# An antibody Fv against a DUF7668 domain

## The starting complex

The starting design is an antibody Fv laid across a largely acidic face of a DUF7668 domain-containing protein from Maribacter.

Target: MIDNDMHQLAYNLNNELLDYINHRNLNKLNSNYGITSAMFEEIEEVINDVGVDLKKVGLKIKGGKLLDIWEFDELNGYGVEVDLITINGERTDLTLITELDKVGEGYKLEYRQLGVM

Starting design: VH: QVQLVQSGAEVKKPGASVKVSCKASGYRLTTYVISWVRQAPGQGIEWMGWIRQKDGETNYAQKVQGRVTMTTDRSTSTAYMDLRSLRSDDTAVYYCARSFPLGGKRFPPVGGFHVWGQGTTVTVSS VL: DVVMTQSPLSLPVTLGQPASISCRSSQSLDSSKRPSRLNWFQQRPGQSPRRLIYKTDRVLSGVPDRFSGSGSGTDFTLKISRVEAEDVGFYYCMQNVWTSPTFGGGTKVEIK

In silico complex, binder last:
Amino acid sequence: MIDNDMHQLAYNLNNELLDYINHRNLNKLNSNYGITSAMFEEIEEVINDVGVDLKKVGLKIKGGKLLDIWEFDELNGYGVEVDLITINGERTDLTLITELDKVGEGYKLEYRQLGVM
Amino acid sequence: QVQLVQSGAEVKKPGASVKVSCKASGYRLTTYVISWVRQAPGQGIEWMGWIRQKDGETNYAQKVQGRVTMTTDRSTSTAYMDLRSLRSDDTAVYYCARSFPLGGKRFPPVGGFHVWGQGTTVTVSS
Amino acid sequence: DVVMTQSPLSLPVTLGQPASISCRSSQSLDSSKRPSRLNWFQQRPGQSPRRLIYKTDRVLSGVPDRFSGSGSGTDFTLKISRVEAEDVGFYYCMQNVWTSPTFGGGTKVEIK
Repeated sequence: MIDNDMHQLAYNLNNELLDYINHRNLNKLNSNYGITSAMFEEIEEVINDVGVDLKKVGLKIKGGKLLDIWEFDELNGYGVEVDLITINGERTDLTLITELDKVGEGYKLEYRQLGVM
Repeated sequence: QVQLVQSGAEVKKPGASVKVSCKASGYRLTTYVISWVRQAPGQGIEWMGWIRQKDGETNYAQKVQGRVTMTTDRSTSTAYMDLRSLRSDDTAVYYCARSFPLGGKRFPPVGGFHVWGQGTTVTVSS
Repeated sequence: DVVMTQSPLSLPVTLGQPASISCRSSQSLDSSKRPSRLNWFQQRPGQSPRRLIYKTDRVLSGVPDRFSGSGSGTDFTLKISRVEAEDVGFYYCMQNVWTSPTFGGGTKVEIK
């Protein structure tokens, strides 16, 4: 069962990741999420494919209720999928795919993929 | 703009093999996987499997396991599907489609299917 | 394997009228811990498939707002509120809840 605190944690951490993506914060992307500049270039290509120019407009989560979270069967952690829109409210068809992995008594968000579901 | 361009139509005899190509333009294949599906005349669409360029990992549908090999060539951004021991019921239009693994660690489901190749007709007849 | 069964197989429709296509799965798509993942595709004559809807009711960009999806469990529906000539073709549902996605057999929409 997914409680409200877990849903809120997933939302907050995915917002942090998106903030780093929107501002091209390569240092934080690498140090916090292991996202290299080569990986970020791939992320940018996916974003450009749906007609979004990150240099002009950023991405945000499409309402909190469109965040899907489920507990893994085999591992101690959660899958997270987040639908994205532009900060101006335009549709993108993009989903940010992440995982919450338990680390000690807390959780760490891991980037998996950005793509069109 | 991303495009997937497939090789031309093929006519084969039973027992032969066919290798269909799918060339990507406008993007790298490193993060996405290429799925292969087929559509027999008067039939629905059947998923055959996917391949990831980054590491060559494949996942084949059980029905074609043992008869299919999927490969990629990074230098040309091209994916290949090789179907062996052809039978008349392999007659179909074969499509490649861009997709990606959906969550999970091992054998995840596959999503995407947003960009498709134009299709390659393969006819297997005596 | 999860079998997806569509009805009707053929759907003649008058221009401007609604159309409704059913898709039934052999297993509940809610039984996985993953979100239900029921997709709808359109294939116009002579063209490759085009995805219209993912996760049951989430409509993709560039898809006209006359298209909508609904359903849960084993029963899913694609609706076209007012059919236009360009809507002629085949429609397929697809589940991608498990490792092997499976498609329905298709519904042919045509203008009568």

Numbering runs sequentially along each chain rather than by an antibody scheme. Binder residues are marked VH or VL, and unmarked residues belong to the target. Nothing here has been measured: all structures and effects on binding are computed.

CDR-H1 meets a helical region bearing Glu42, Glu45 and Val46, while CDR-H3 covers the target's last residues, ending at Met117. Basic VL side chains face Asp68, Glu81 and Asp83 on the strands, and CDR-L2 reaches the loop residues Arg91 and Asp93.

## Polar contacts across the interface

VL R37I replaces an arginine that forms a salt bridge with Glu81. In the model, the mutation appears inconsequential for binding. The isoleucine only grazes Met117, but VL Arg34 now pairs with Glu81, which may make up for the loss. The starting design remains the current lead.

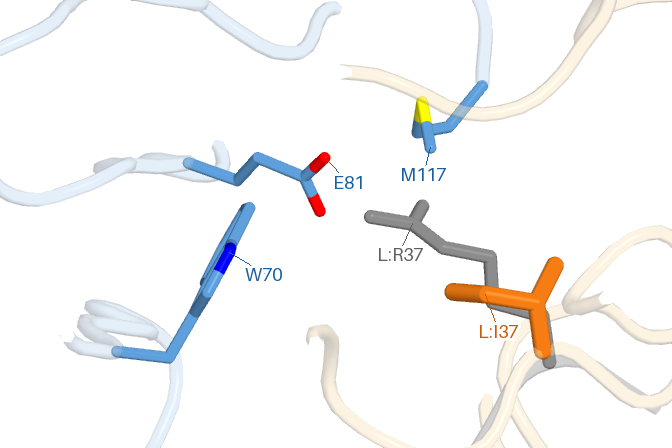
VL R37I near Trp70, Glu81 and Met117, with the old side chain gray, the new one orange and target residues blue. Each close-up shows one of several predicted models, with close polar atoms joined by dashes; a bond that most other predictions lack is treated as absent in the text.

VH T30N changes a threonine that hydrogen-bonds to Glu42. The modelled complex appears about as stable as the current lead's, and the mutation is not kept. Asparagine rests against Glu42 without the hydrogen bond, suggesting that this bond contributes little.

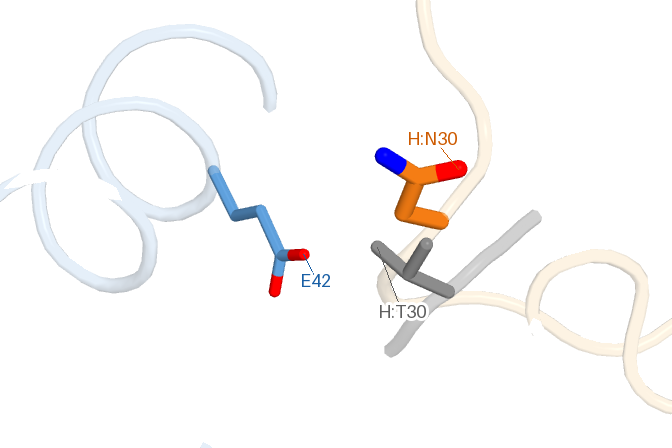
VH T30N beside Glu42.

The next variant combines VL R37S, again removing the bridge to Glu81, with VL S61M, at a serine that hydrogen-bonds to Asp93 through both side chain and backbone. Predicted binding is roughly equivalent, and neither is retained. VL Ser37 makes no lasting contact, while VL Met61 keeps the backbone bond and lies against Arg91. Both substitutions at VL 37 suggest that its salt bridge is dispensable.

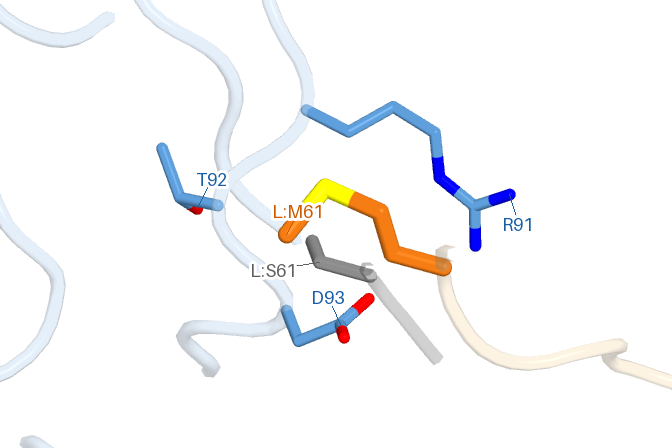
VL S61M with Arg91, Thr92 and Asp93.

## Around Met117 and the acidic strands

VL Y54E alters a framework tyrosine that hydrogen-bonds to Asp83 and packs against Met117. This variant is predicted to underperform the current lead and is dropped. Glutamate hardly reaches Met117, and VL Arg51 loses its packing there too. Trading an aromatic ring for a negative charge near Asp83 probably costs both packing and electrostatic complementarity.

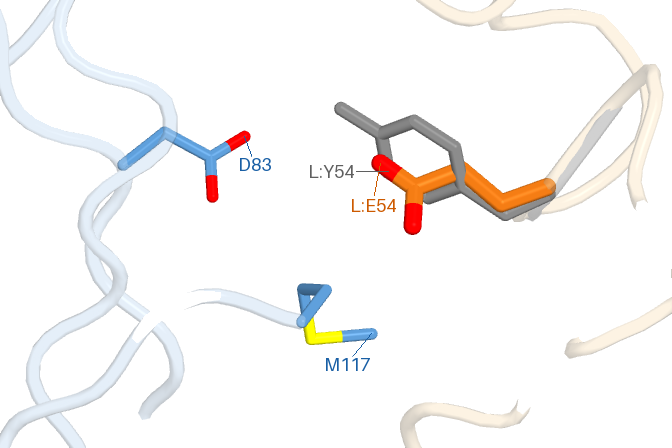
VL Y54E with Asp83 and Met117, the old binder overlaid on the new pose.

VH G112Y puts a large ring on a glycine whose backbone hydrogen-bonds to that of Met117. The computed effect on binding is negligible, so the lead stands. The backbone bond and some nearby packing on Met117 disappear, but VH Arg106 gains contact with Phe72 and salt bridges to Glu99 and Asp101, perhaps in compensation.

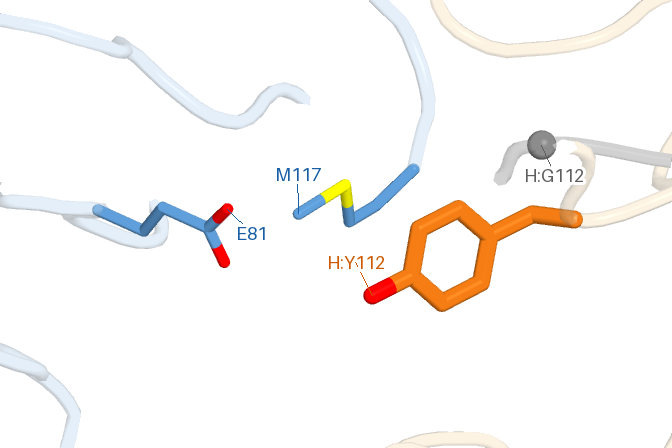
VH G112Y with Glu81 and Met117, the old binder overlaid on the new pose.

VH G103N and VL P35R together replace a glycine that skims Ile97 and Glu99 and a proline that packs against Trp70. The modelled complex appears less stable than the lead's, and both are discarded. VH Asn103 touches Arg112, while VL Arg35 lies against Asp68 instead of Trp70. Losing the proline's nonpolar contact could be responsible, but either mutation may be at fault.

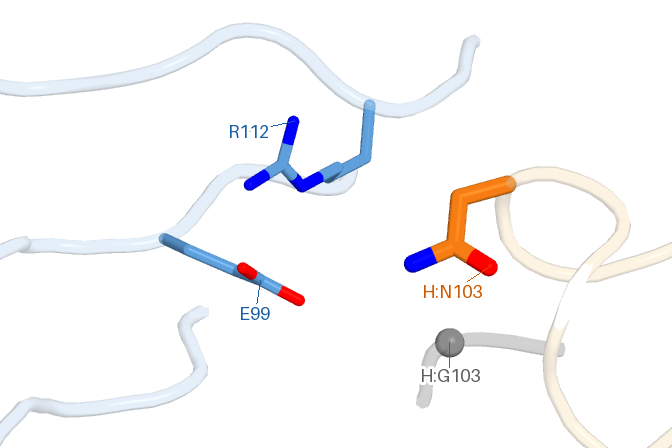
VH G103N with Glu99 and Arg112, the old binder overlaid on the new pose.

VH T31Y changes a threonine hydrogen-bonded to Glu42, and VL K55M accompanies it, removing a lysine that bridges to Asp68 and Glu81. The pair produces far looser predicted binding and is rejected. The model cannot place this binder with confidence, so its contacts offer no explanation. Crowding by the tyrosine and loss of the lysine's charge are both plausible.

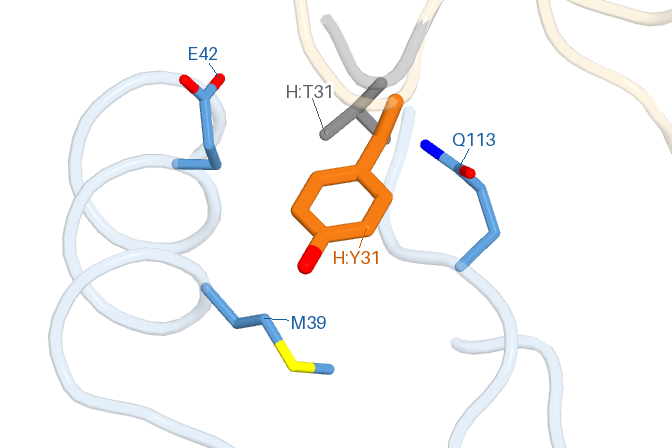
VH T31Y with Met39, Glu42 and Gln113.

## The VL loops

VL L60A shortens a CDR-L2 leucine that packs against Asp93. The variant is predicted to outperform the current lead and takes its place. The pose shifts: the alanine's backbone hydrogen-bonds to Arg91, and VH Thr30 gains hydrogen bonds to Glu45, although VH Phe100 and VL Arg51 lose contact with Met117. A bulky hydrocarbon is a poor partner for a carboxylate, and trimming it may let the Fv settle more comfortably.

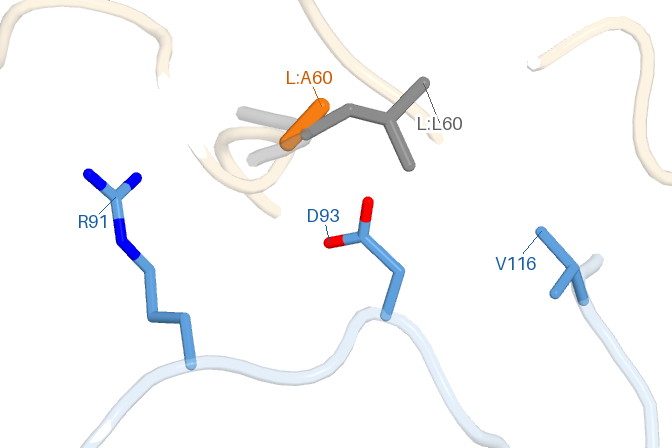
VL L60A with Arg91, Asp93 and Val116.

VL K33G removes a lysine that originally paired with Asp73 but, in the current lead, only brushes Trp70. The mutation appears beneficial to predicted binding and is carried forward. Glycine makes equally little contact, while VL Asp65 gains a salt bridge to Arg91. Added loop flexibility might help, but the local contacts do not explain the gain.

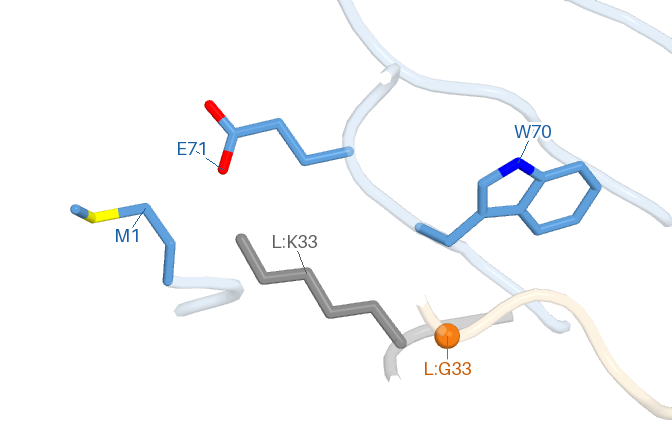
VL K33G with Met1, Trp70 and Glu71.

VL S32G and VL P35L replace, respectively, a serine hydrogen-bonded to Asp73 and the proline now packed against Asp68 and Trp70. With both, the computed complex appears less stable than the lead's, and neither is kept. The glycine loses the hydrogen bond, and the leucine retains only Asp68. Both proline replacements thus give up packing on Trp70, which suggests that it matters, though neither is tested alone.

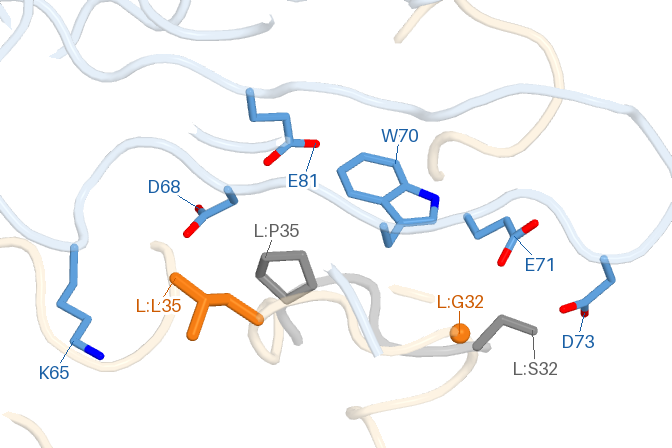
VL P35L and VL S32G with Lys65, Asp68, Trp70, Glu71, Asp73 and Glu81.

VL R34Q neutralizes an arginine lying against Trp70. Predicted binding is equivalent to the lead's, and the variant is set aside. Glutamine packs against the same ring, so the contact seems not to need a positive charge.

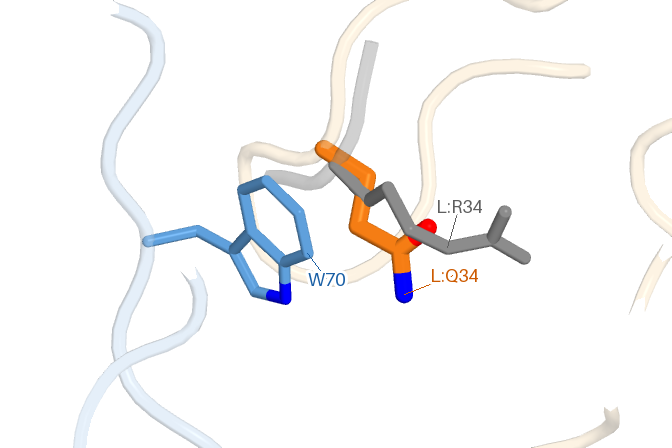
VL R34Q beside Trp70.

VL V59L enlarges a valine whose backbone hydrogen-bonds to Arg91. The variant is expected to perform like the current lead and is not adopted. Leucine packs against Arg91 in place of that bond, and VL Ser32 loses its bond to Asp73. VH Leu29 gains contact with Asp49, so gains and losses may roughly cancel.

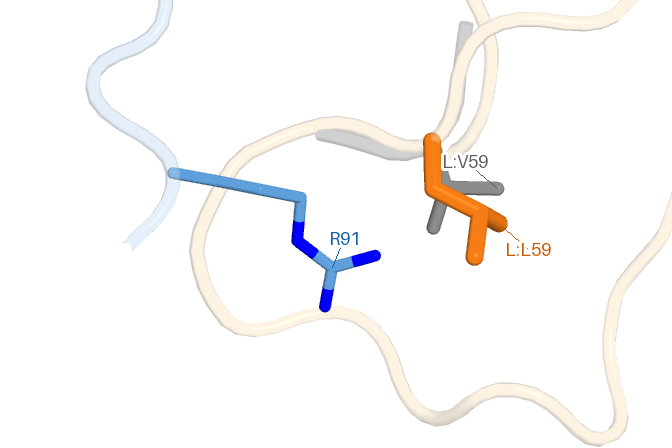
VL V59L beside Arg91.

## The VH loops

VH L29V shortens a leucine in marginal contact with Glu45. The mutation appears inconsequential for modelled binding, and the leucine stays. Valine has no persistent target contact, but there was probably little to lose.

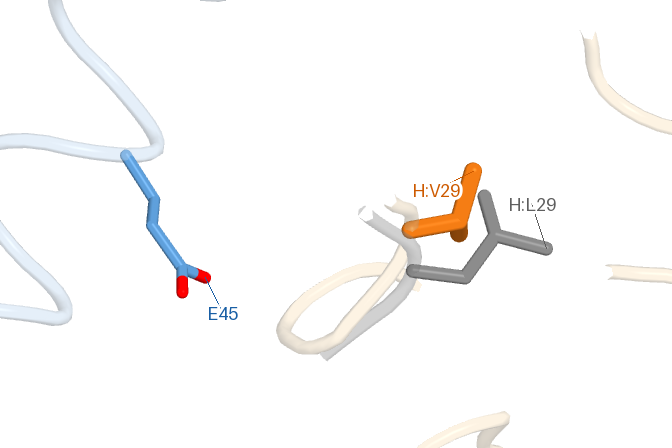
VH L29V near Glu45.

VH F100L replaces a phenylalanine packed against Val46, Gln113, Leu114 and Gly115, and is paired with VL R34Q at the Trp70 contact. The computed complex appears more stable, and this variant becomes the current lead. VH Leu100 keeps Gln113 and Gly115, and VL Gln34 still meets Trp70. VH Tyr32 gains a hydrogen bond to the Val116 backbone, and VH Leu29 packs against Glu45 and Asp49. Since VL R34Q alone changes little, the smaller VH side chain probably helps, perhaps by letting CDR-H1 reseat, although the two mutations may cooperate.

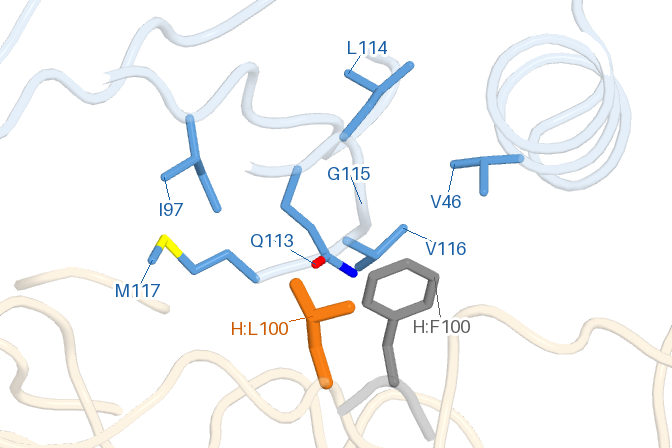
VH F100L with Val46, Ile97, Gln113, Leu114, Gly115, Val116 and Met117.

VH R98Q neutralizes the arginine that forms a salt bridge with Asp49. It produces looser predicted binding than the current lead and is not retained. Glutamine scarcely reaches Asp49, and VH Phe107 loses contact with Gly79. The shorter, uncharged side chain apparently cannot substitute for the ion pair.

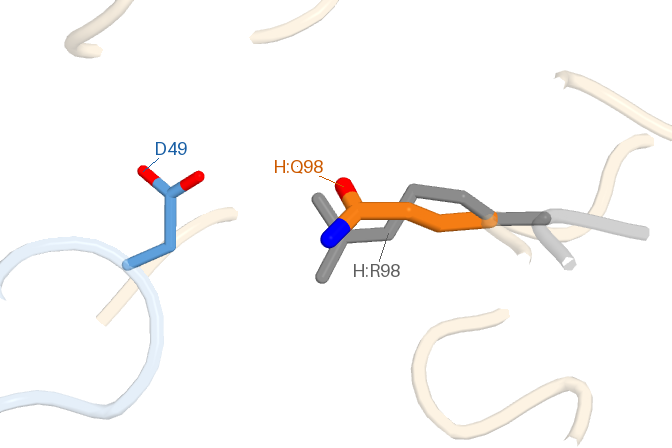
VH R98Q near Asp49.

## What the target asks of a binder

The best design carries VH F100L with VL K33G, R34Q and L60A. It is predicted to bind far better than the starting design, with a confidently modelled interface.

Final design: VH: QVQLVQSGAEVKKPGASVKVSCKASGYRLTTYVISWVRQAPGQGIEWMGWIRQKDGETNYAQKVQGRVTMTTDRSTSTAYMDLRSLRSDDTAVYYCARSLPLGGKRFPPVGGFHVWGQGTTVTVSS VL: DVVMTQSPLSLPVTLGQPASISCRSSQSLDSSGQPSRLNWFQQRPGQSPRRLIYKTDRVASGVPDRFSGSGSGTDFTLKISRVEAEDVGFYYCMQNVWTSPTFGGGTKVEIK

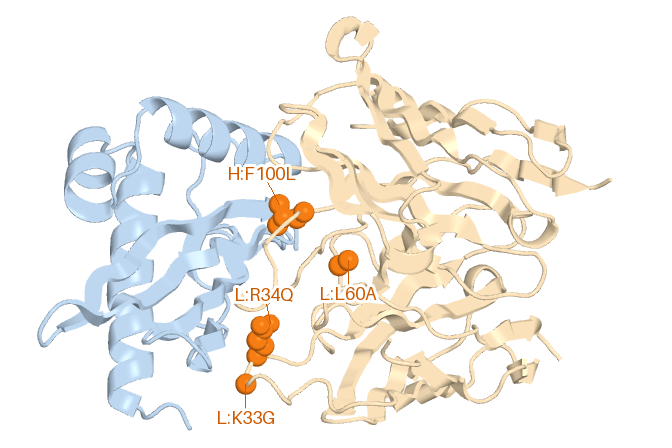
The final complex, with the target pale blue, the binder pale orange and side chains that differ from the start as orange spheres.

The predictions favor positive charge at particular sites, most clearly VH Arg98 opposite Asp49. VL Lys55 and VL Arg58 also pair with the patch of Asp68, Glu81 and Asp83, though their individual contributions are untested. Charge seems less important at VL 34 and VL 37.

Nonpolar contacts complete the modelled interface: VL Pro35 on Trp70, VH Phe107 among Trp70, Phe72 and Ile97, and VH Leu102 on Ile97 and Met117. CDR-L2 holds Arg91 and Asp93 largely through its backbone. The predictions favor less bulk at several positions, with alanine at VL 60, glycine at VL 33 and probably leucine at VH 100.

They argue against glutamate in place of VL Tyr54, against neutralizing VH Arg98, and especially against combining VH T31Y with VL K55M. More tentatively, they favor leaving VL Pro35 in place.